Client: Which surface of the target, a molybdopterin synthase sulfur carrier subunit from Bacteroidota, does this nanobody cover? Here are the sequences.

Target: MIIKVLLFGVLAEKAGKEELKIENISSLDELNKHINDKYPSFKNIQFRFSVNRILISGNKKLKEGDEVAMLPPFAGG

Starting binder: EVQLVESGGGLVQAGGSLRLFCAASGFTVSSYDMAWLRQAPGKRREWVALILKNGLRFYADSVKDRFTISRDNAKNTVSLQMNSLKPEDTAIYFCARISNDYADLWGQGTQVTVSS

The two are predicted to dock like this:
């Protein structure tokens, strides 16, 4: 299963690209662990996940074809 | 001068619809990521919807499939179409400009009240 991960803001700048393709990930928790392990340039950068353009505040199972985005924090209380 | 002014709020019954508008002065809305946020009495301000410079749109889970953010570059406005309104949507709604991944400009807000 391949997950497309869109990068925005400082994350895209640090990665030098706007998109990652990641295999063998079936949940946001697994994705977060993979990001922490494989992308040290993202260390200490706050971000939120979205799935299919909806912000997710906890874990979510991922399906083939899901679009994940990593968004820097925006204003909000 | 640089400012944002929200309008279109009001009283509506549950299940109803409203459209909010955000008029920008002193800058071009298409040059920034723009957002709608809301604050209910006694609660923290929460973001509701985001439209990026490139046109991508993102929504909070609580409003998915009910709210739509749009941008009108000719009128220099951002709007929020709110359908299937619930009493939980009662709040002051704010338009915000995003610069460097944070809001740096806010409007005064417009009140939306949804009665059951």
């Amino acid at each position: 299963m391949i997950i497309k991960v869109l990068l925005f803001g400082v994350l895209a700048e640090k990665a030098g690209k706007e998109e990652l393709k990641i295999e063998n990930i079936s949940s946001l928790d697994e994705l977060n662990k993979h990001i922490n392990d494989k992308y040290p340039s993202f260390k200490n950068i706050q971000f939120r996940f979205s799935v299919n353009r909806i912000l997710i505040s906890g874990n979510k199972k991922l399906k083939e074809g899901d679009e994940v985005a990593m968004l820097p924090p925006f204003a909000g209380g | 001068e640089v400012q944002l002014v929200e309008s279109g709020g009001g009283l509506v019954q549950a299940g109803g619809s409203l459209r909010l508008f955000c008029a920008a002065s002193g800058f071009t809305v298409s040059s920034y990521d723009m957002a709608w946020l809301r604050q209910a009495p006694g609660k923290r301000r929460e973001w509701v919807a985001l439209i990026l410079k490139n046109g991508l749109r993102f929504y909070a889970d609580s409003v998915k499939d009910r709210f739509t953010i749009s941008r009108d570059n000719a009128k220099n406005t951002v709007s929020l179409q709110m359908n299937s309104l619930k009493p939980e949507d009662t709040a002051i709604y704010f338009c915000a400009r995003i610069s460097n991944d944070y809001a740096d400009l806010w409007g005064q807000g417009t009140q939306v009240t949804v009665s059951s």

Consultant: It covers a largely hydrophobic face formed by the target's F8, the stretch from S50 to L55, and the tail from L71 to G77. The structures and all effects on binding come from computer prediction, not laboratory measurement. Numbering is sequential along each chain, without an antibody scheme.

Client: The first trial changes the binder's D to E at position 101, in CDR3. What is the predicted impact on binding strength?

Consultant: It decreases. D101 rests against the target's P72, whereas the variant has no reliable docked position. The charge is unchanged, so the extra length may be the problem. The starting binder remains the working design.

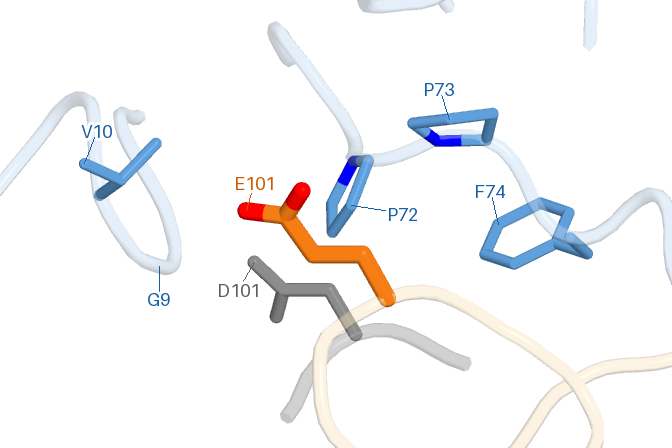
D to E at position 101 near the target's G9, V10 and P72, with the old side chain gray, the new one orange and target residues blue. Here and below, any dashes link polar atoms that lie close in one sampled model; only those that persist from model to model count as bonds in the text.

Client: Would F to N at position 58, in CDR2, hurt the binder's predicted grip?

Consultant: Yes, it would weaken it, so F58 stays. Its ring lies against the target's F8, S50, R53 and L71, and with asparagine the binding mode becomes uncertain. A small polar amide probably cannot replace that broad nonpolar surface.

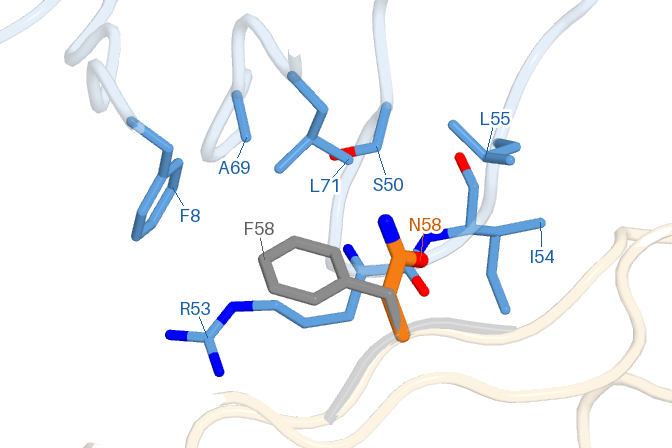
F to N at position 58, overlaid on the earlier design's pose, near the target's F8, S50, R53 and L71.

Client: Do D to W at position 33 and A to V at position 103 make the binder stick better in the model?

Consultant: Yes, predicted binding improves, and both enter the working design. In CDR1, D33 has no consistent contact, while W33 reaches the target's F8, P72 and F74. In CDR3, position 103 only trades a glancing touch on the target's A75 for one on F74. An indole suits aromatic and proline rings, making it the likelier contributor, but this trial cannot separate the two.

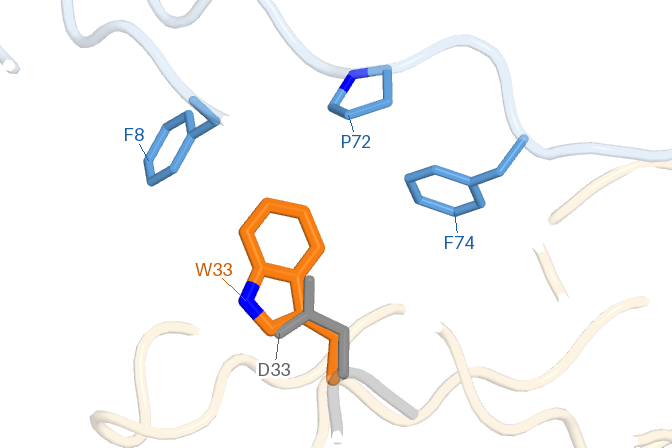
D to W at position 33, with the target's F8, P72 and F74.

Client: Can Y to D at position 59, with V to W at position 103, out-bind the working design?

Consultant: No, it is predicted to fall short, and neither is kept. Position 59, in CDR2, retains its backbone hydrogen bonds to the target's R53 and L55. W103 goes beyond valine's light touch, contacting the target's F74, A75 and G76 and hydrogen bonding to the F74 backbone. These added contacts do not explain the loss.

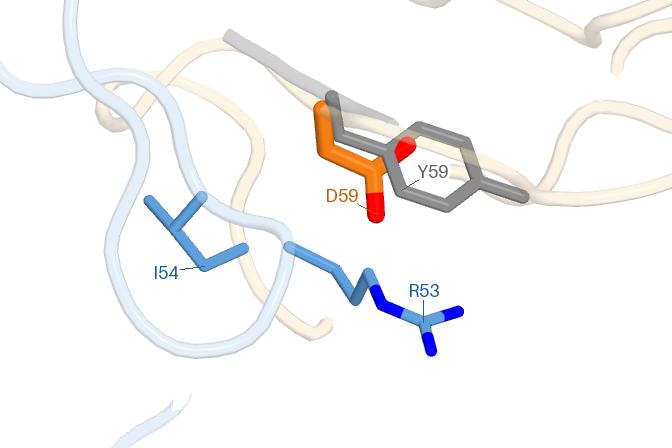
Y to D at position 59, with the target's R53 and I54.

Client: What do L to V at position 50 and L to F at position 56, both in CDR2, do to binding strength?

Consultant: Predicted strength decreases, so both leucines stay. Position 50 touches the target's F74 either way, while F56 adds the target's L6 and F8 to leucine's contact with R53. The shorter valine may fit less snugly, or the new ring may crowd its neighbors, but the contacts do not settle it.

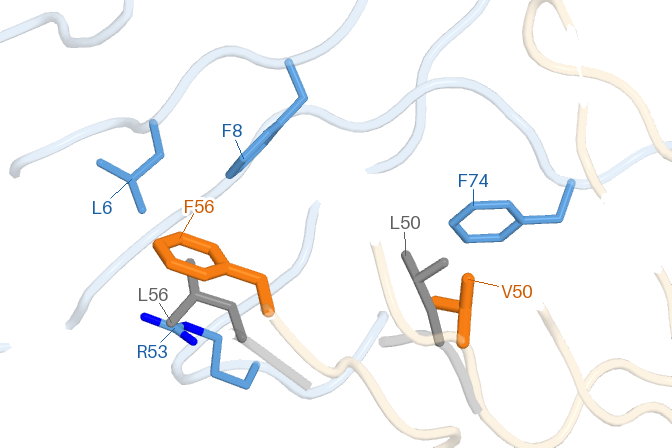
L to F at position 56 and L to V at position 50, with the target's L6, F8, R53 and F74.

Client: Would F to L at position 58 hurt the grip?

Consultant: Yes, predicted binding weakens greatly, and the substitution is dropped. F58 in the working design touches the target's F8, S50, R53, A69 and L71, while the leucine variant finds no dependable placement. Hydrophobicity alone seems insufficient without the flat ring.

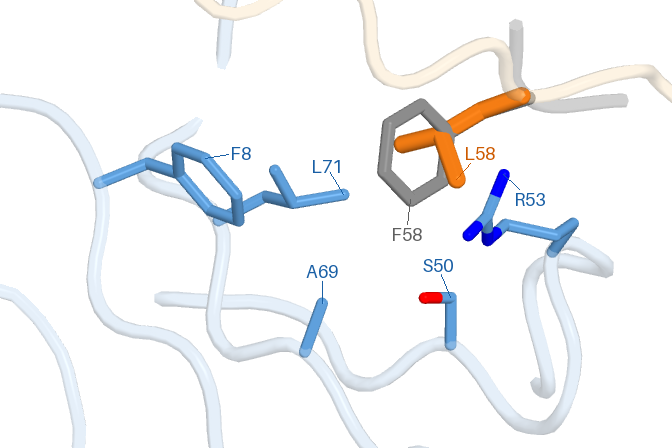
F to L at position 58, with the target's F8, S50, R53, A69 and L71.

Client: Does F to Y at position 58, with Y to W at position 59, help the binder stick?

Consultant: No, modelled binding is far worse, and neither is kept. The complex becomes too uncertain to confirm either the ring contacts at 58 or the backbone bonds from 59 to the target's R53 and L55. Both side chains grow, and either could be responsible.

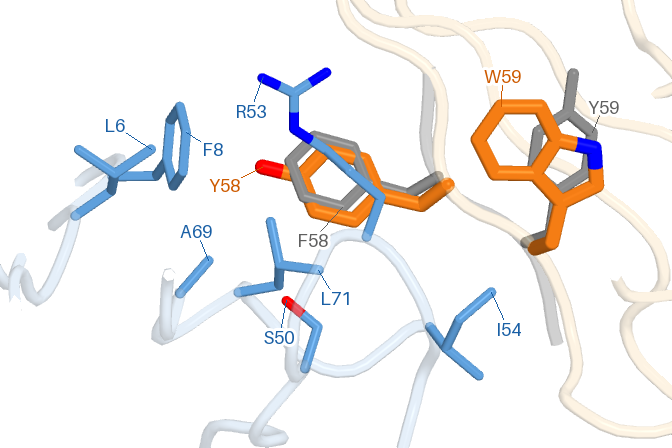
F to Y at position 58 and Y to W at position 59, near the target's F8, R53, I54 and L71.

Client: Can F to Y at position 58 on its own out-bind the working design?

Consultant: No, it is predicted to fall far short, so F58 stays. Tyrosine keeps the contacts with the target's S50, R53, A69 and L71 but loses F8. Its hydroxyl may shift the ring or be awkward to bury. This substitution alone could account for the previous trial's loss.

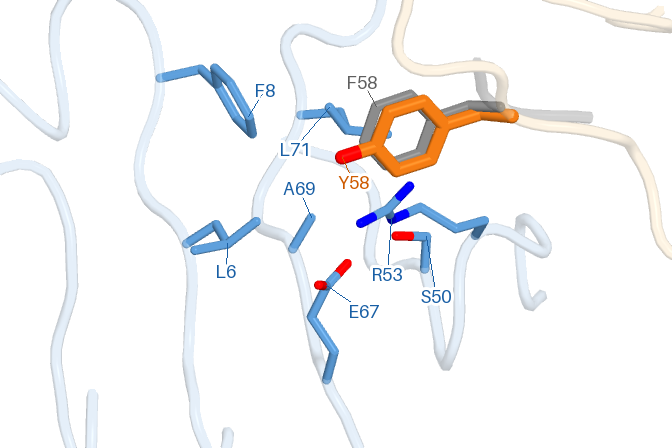
F to Y at position 58, with the target's F8, S50, R53, A69 and L71.

Client: What is the impact of L to E at position 52 together with F to S at position 58?

Consultant: Predicted binding strength drops sharply, and both are discarded. These CDR2 residues each lean on the target's F8, and the variant has no trustworthy docking. A carboxylate and a small hydroxyl are probably poor partners for that ring, though their shares of the loss are unknown.

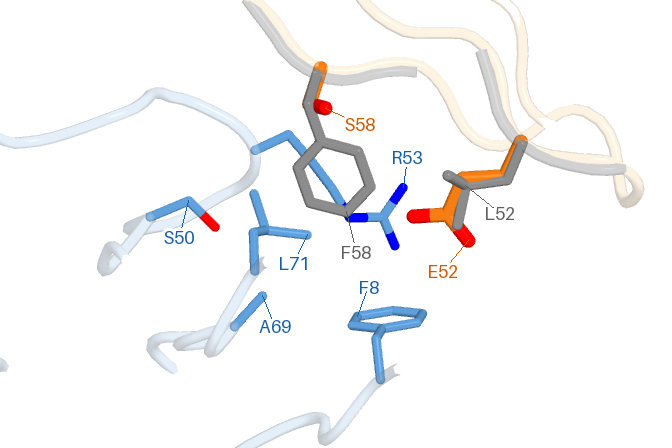
F to S at position 58 and L to E at position 52, overlaid on the earlier design's pose, near the target's F8, R53 and L71.

Client: Would W to I at position 33, with L to N at position 56, hurt the grip?

Consultant: Yes, the model weakens it greatly, so neither is kept. W33 spans the target's F8, P72 and F74, and L56 lies against its R53, but the variant's placement is unresolved. Both substitutions remove nonpolar surface, which may be the cause.

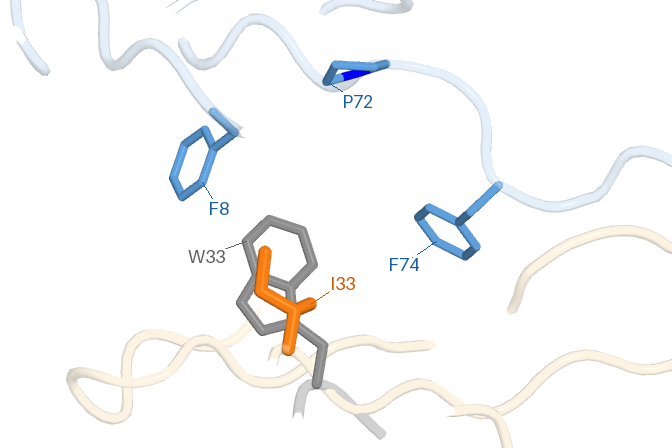
W to I at position 33, with the target's F8, P72 and F74.

Client: Do L to E at position 56 and I to A at position 98 make it stick better?

Consultant: No, predicted binding is much worse, and the working design stands. L56 meets the target's R53, and I98, in CDR3, meets its F74. Glutamate could in principle pair with arginine, but no credible complex emerges to show that. Lost hydrophobic contact at either position could be to blame.

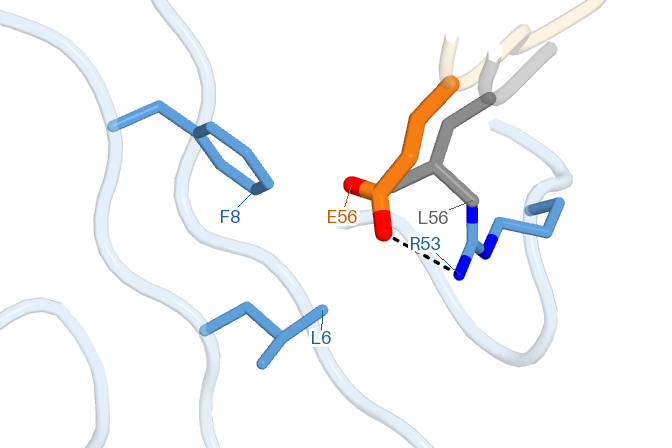
L to E at position 56, with the target's L6, F8 and R53.

Client: Can Y to V at position 59 out-bind the working design?

Consultant: No, it is predicted to roughly tie, and Y59 stays. Both residues hydrogen bond to the backbone of the target's R53 and L55. They do so through their own backbone, which probably explains why the ring is dispensable.

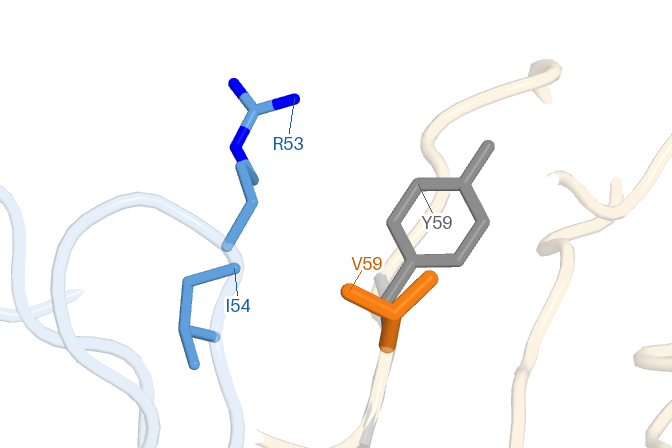
Y to V at position 59, with the target's R53 and I54.

Client: How does Y to R at position 102, in CDR3, affect binding strength?

Consultant: Predicted strength increases, and R102 joins the working design. Y102 has no lasting target contact at this stage, while arginine just grazes the target's F74. A cation can interact favorably with an aromatic ring, but so faint a contact leaves the gain largely unexplained.

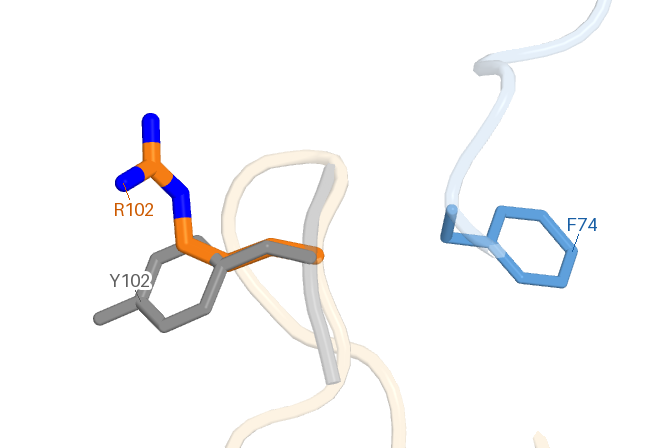
Y to R at position 102, with the target's F74.

Client: Would D to I at position 101 hurt the grip?

Consultant: Yes, predicted binding is far weaker, so D101 stays. Aspartate now touches the target's G9 and P72 and hydrogen bonds to the V10 backbone. Isoleucine retains only P72, and its side chain cannot form that bond. Together with the glutamate result, this suggests a need for a short hydrogen bond acceptor.

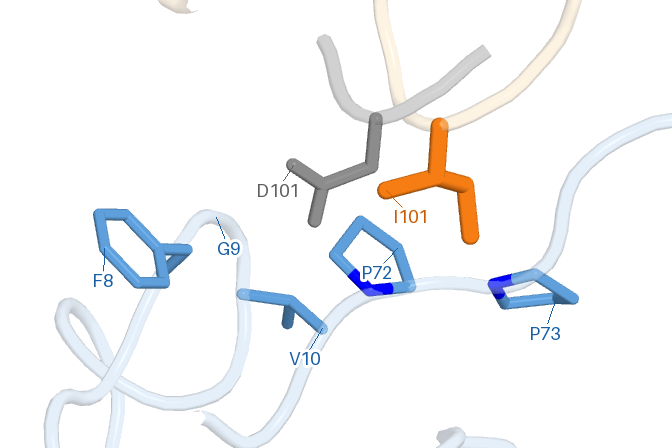
D to I at position 101, with the target's G9, V10 and P72.

Client: Does R to I at position 57, in CDR2, make the binder stick better?

Consultant: Yes, modelled binding improves, and I57 is carried forward. Either residue only brushes the target's R53. Elsewhere, the binder's W33 and L56 pick up contacts with the target's F74 and F8 respectively, both seen in earlier designs, while the binder's W47 loses the target's A75. Removing a positive charge near R53 may help, or isoleucine may steady the local backbone.

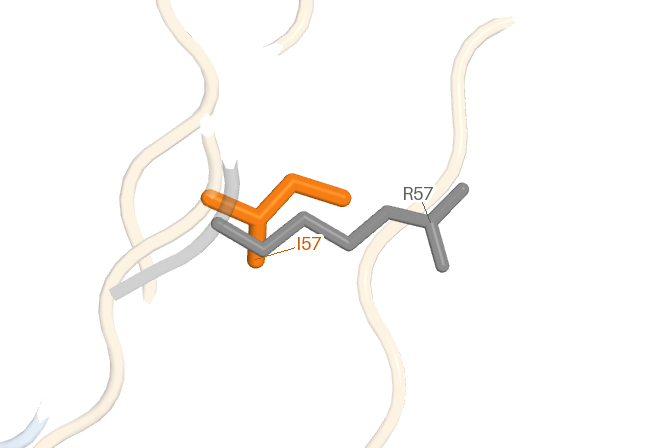
R to I at position 57, with no target residue near enough to be drawn.

Client: Can L to F at position 50 out-bind the working design?

Consultant: No, it falls short in the prediction, and L50 stays. Leucine touches the target's F74, whereas phenylalanine meets L55 and L71 instead. The larger ring seems to settle elsewhere without making up for the contact it leaves.

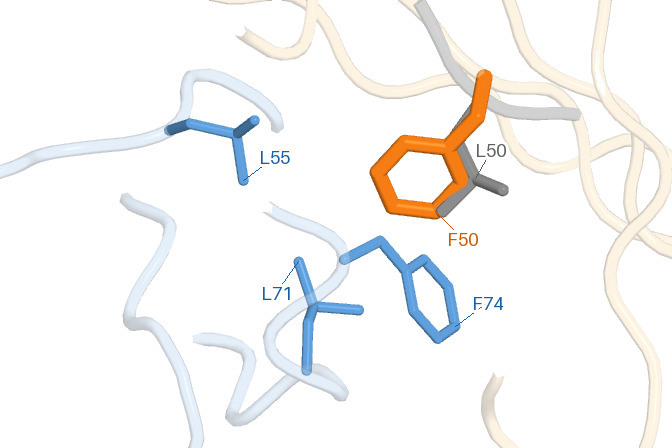
L to F at position 50, with the target's L55, L71 and F74.

Client: What is the impact of N to S at position 54, in CDR2?

Consultant: Predicted binding strength is essentially unaffected, and the binder keeps N54. Neither side chain contacts the target consistently, so exchanging these small polar residues probably changes little.

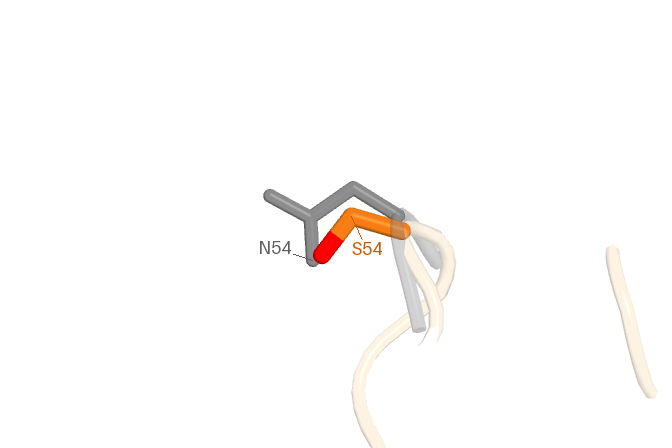
N to S at position 54, with no target residue near enough to be drawn.

Client: Would L to T at position 50, with I to L at position 57, hurt the grip?

Consultant: Yes, a large loss is predicted, and neither is kept. Position 50 still meets the target's F74, position 57 still skims its R53, and the binder's W33 even gains the target's L71. The contacts do not explain the drop. Threonine's shorter, more polar side chain may suit F74 poorly, but neither substitution is isolated.

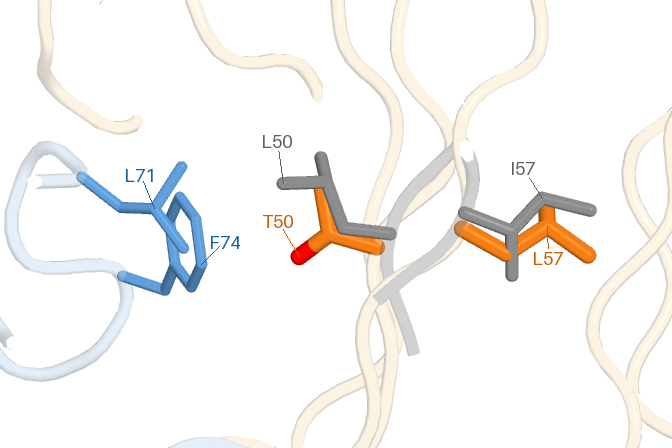
L to T at position 50 and I to L at position 57, with the target's L71 and F74.

Client: Does W to V at position 33 help it stick?

Consultant: No, predicted binding is far worse, so W33 stays. Tryptophan bridges the target's F8, P72 and F74, while valine holds none of them and is probably too short to reach. This single substitution supports the view that the large ring matters.

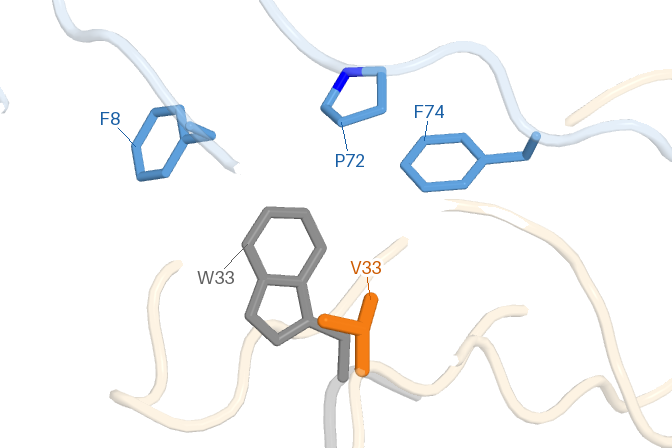
W to V at position 33, with the target's F8, P72 and F74.

Client: Which design comes out best overall?

Consultant: The working design, with D to W at position 33, R to I at position 57, Y to R at position 102 and A to V at position 103. It is predicted to bind far better than the start, although confidence in its interface is only moderate.

Final binder: EVQLVESGGGLVQAGGSLRLFCAASGFTVSSYWMAWLRQAPGKRREWVALILKNGLIFYADSVKDRFTISRDNAKNTVSLQMNSLKPEDTAIYFCARISNDRVDLWGQGTQVTVSS

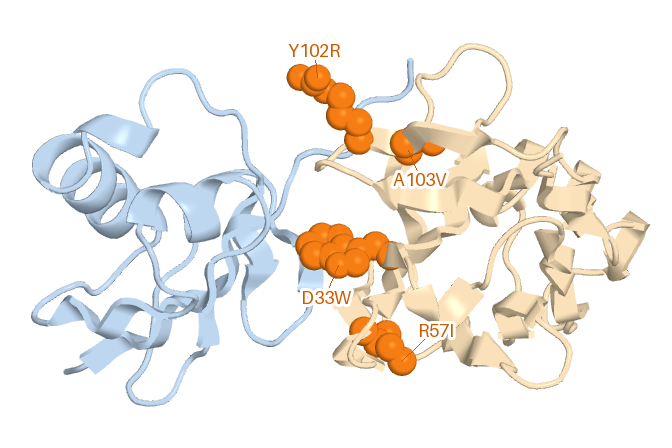
The whole final complex, with the target pale blue, the binder pale orange and side chains that differ from the start as orange spheres.

Client: So what does this target want from a binder?

Consultant: The predictions favor nonpolar cover for the target's F8, P72 and F74. On the binder, that means tryptophan at 33 and, at 58, phenylalanine, which also meets the target's R53, A69 and L71. Aliphatic side chains surround them: L52 and L56 on the target's F8, and L50 and I98 on its F74, although of these only L50 is varied alone.

They also favor a short aspartate at 101 for the target's V10 backbone, and backbone pairing from 59 to the target's R53 and L55, where valine does about as well as tyrosine. Isoleucine at 57 and arginine at 102 are preferred despite little direct contact. The framework contacts, from W47, D61, K64 and W106, are untested.

The predictions argue against replacing F58, even with tyrosine, shrinking W33, enlarging L50, or making D101 longer or nonpolar. They also caution against adding bulk just to gain contacts, since several variants touch more of the target yet are predicted to bind less well.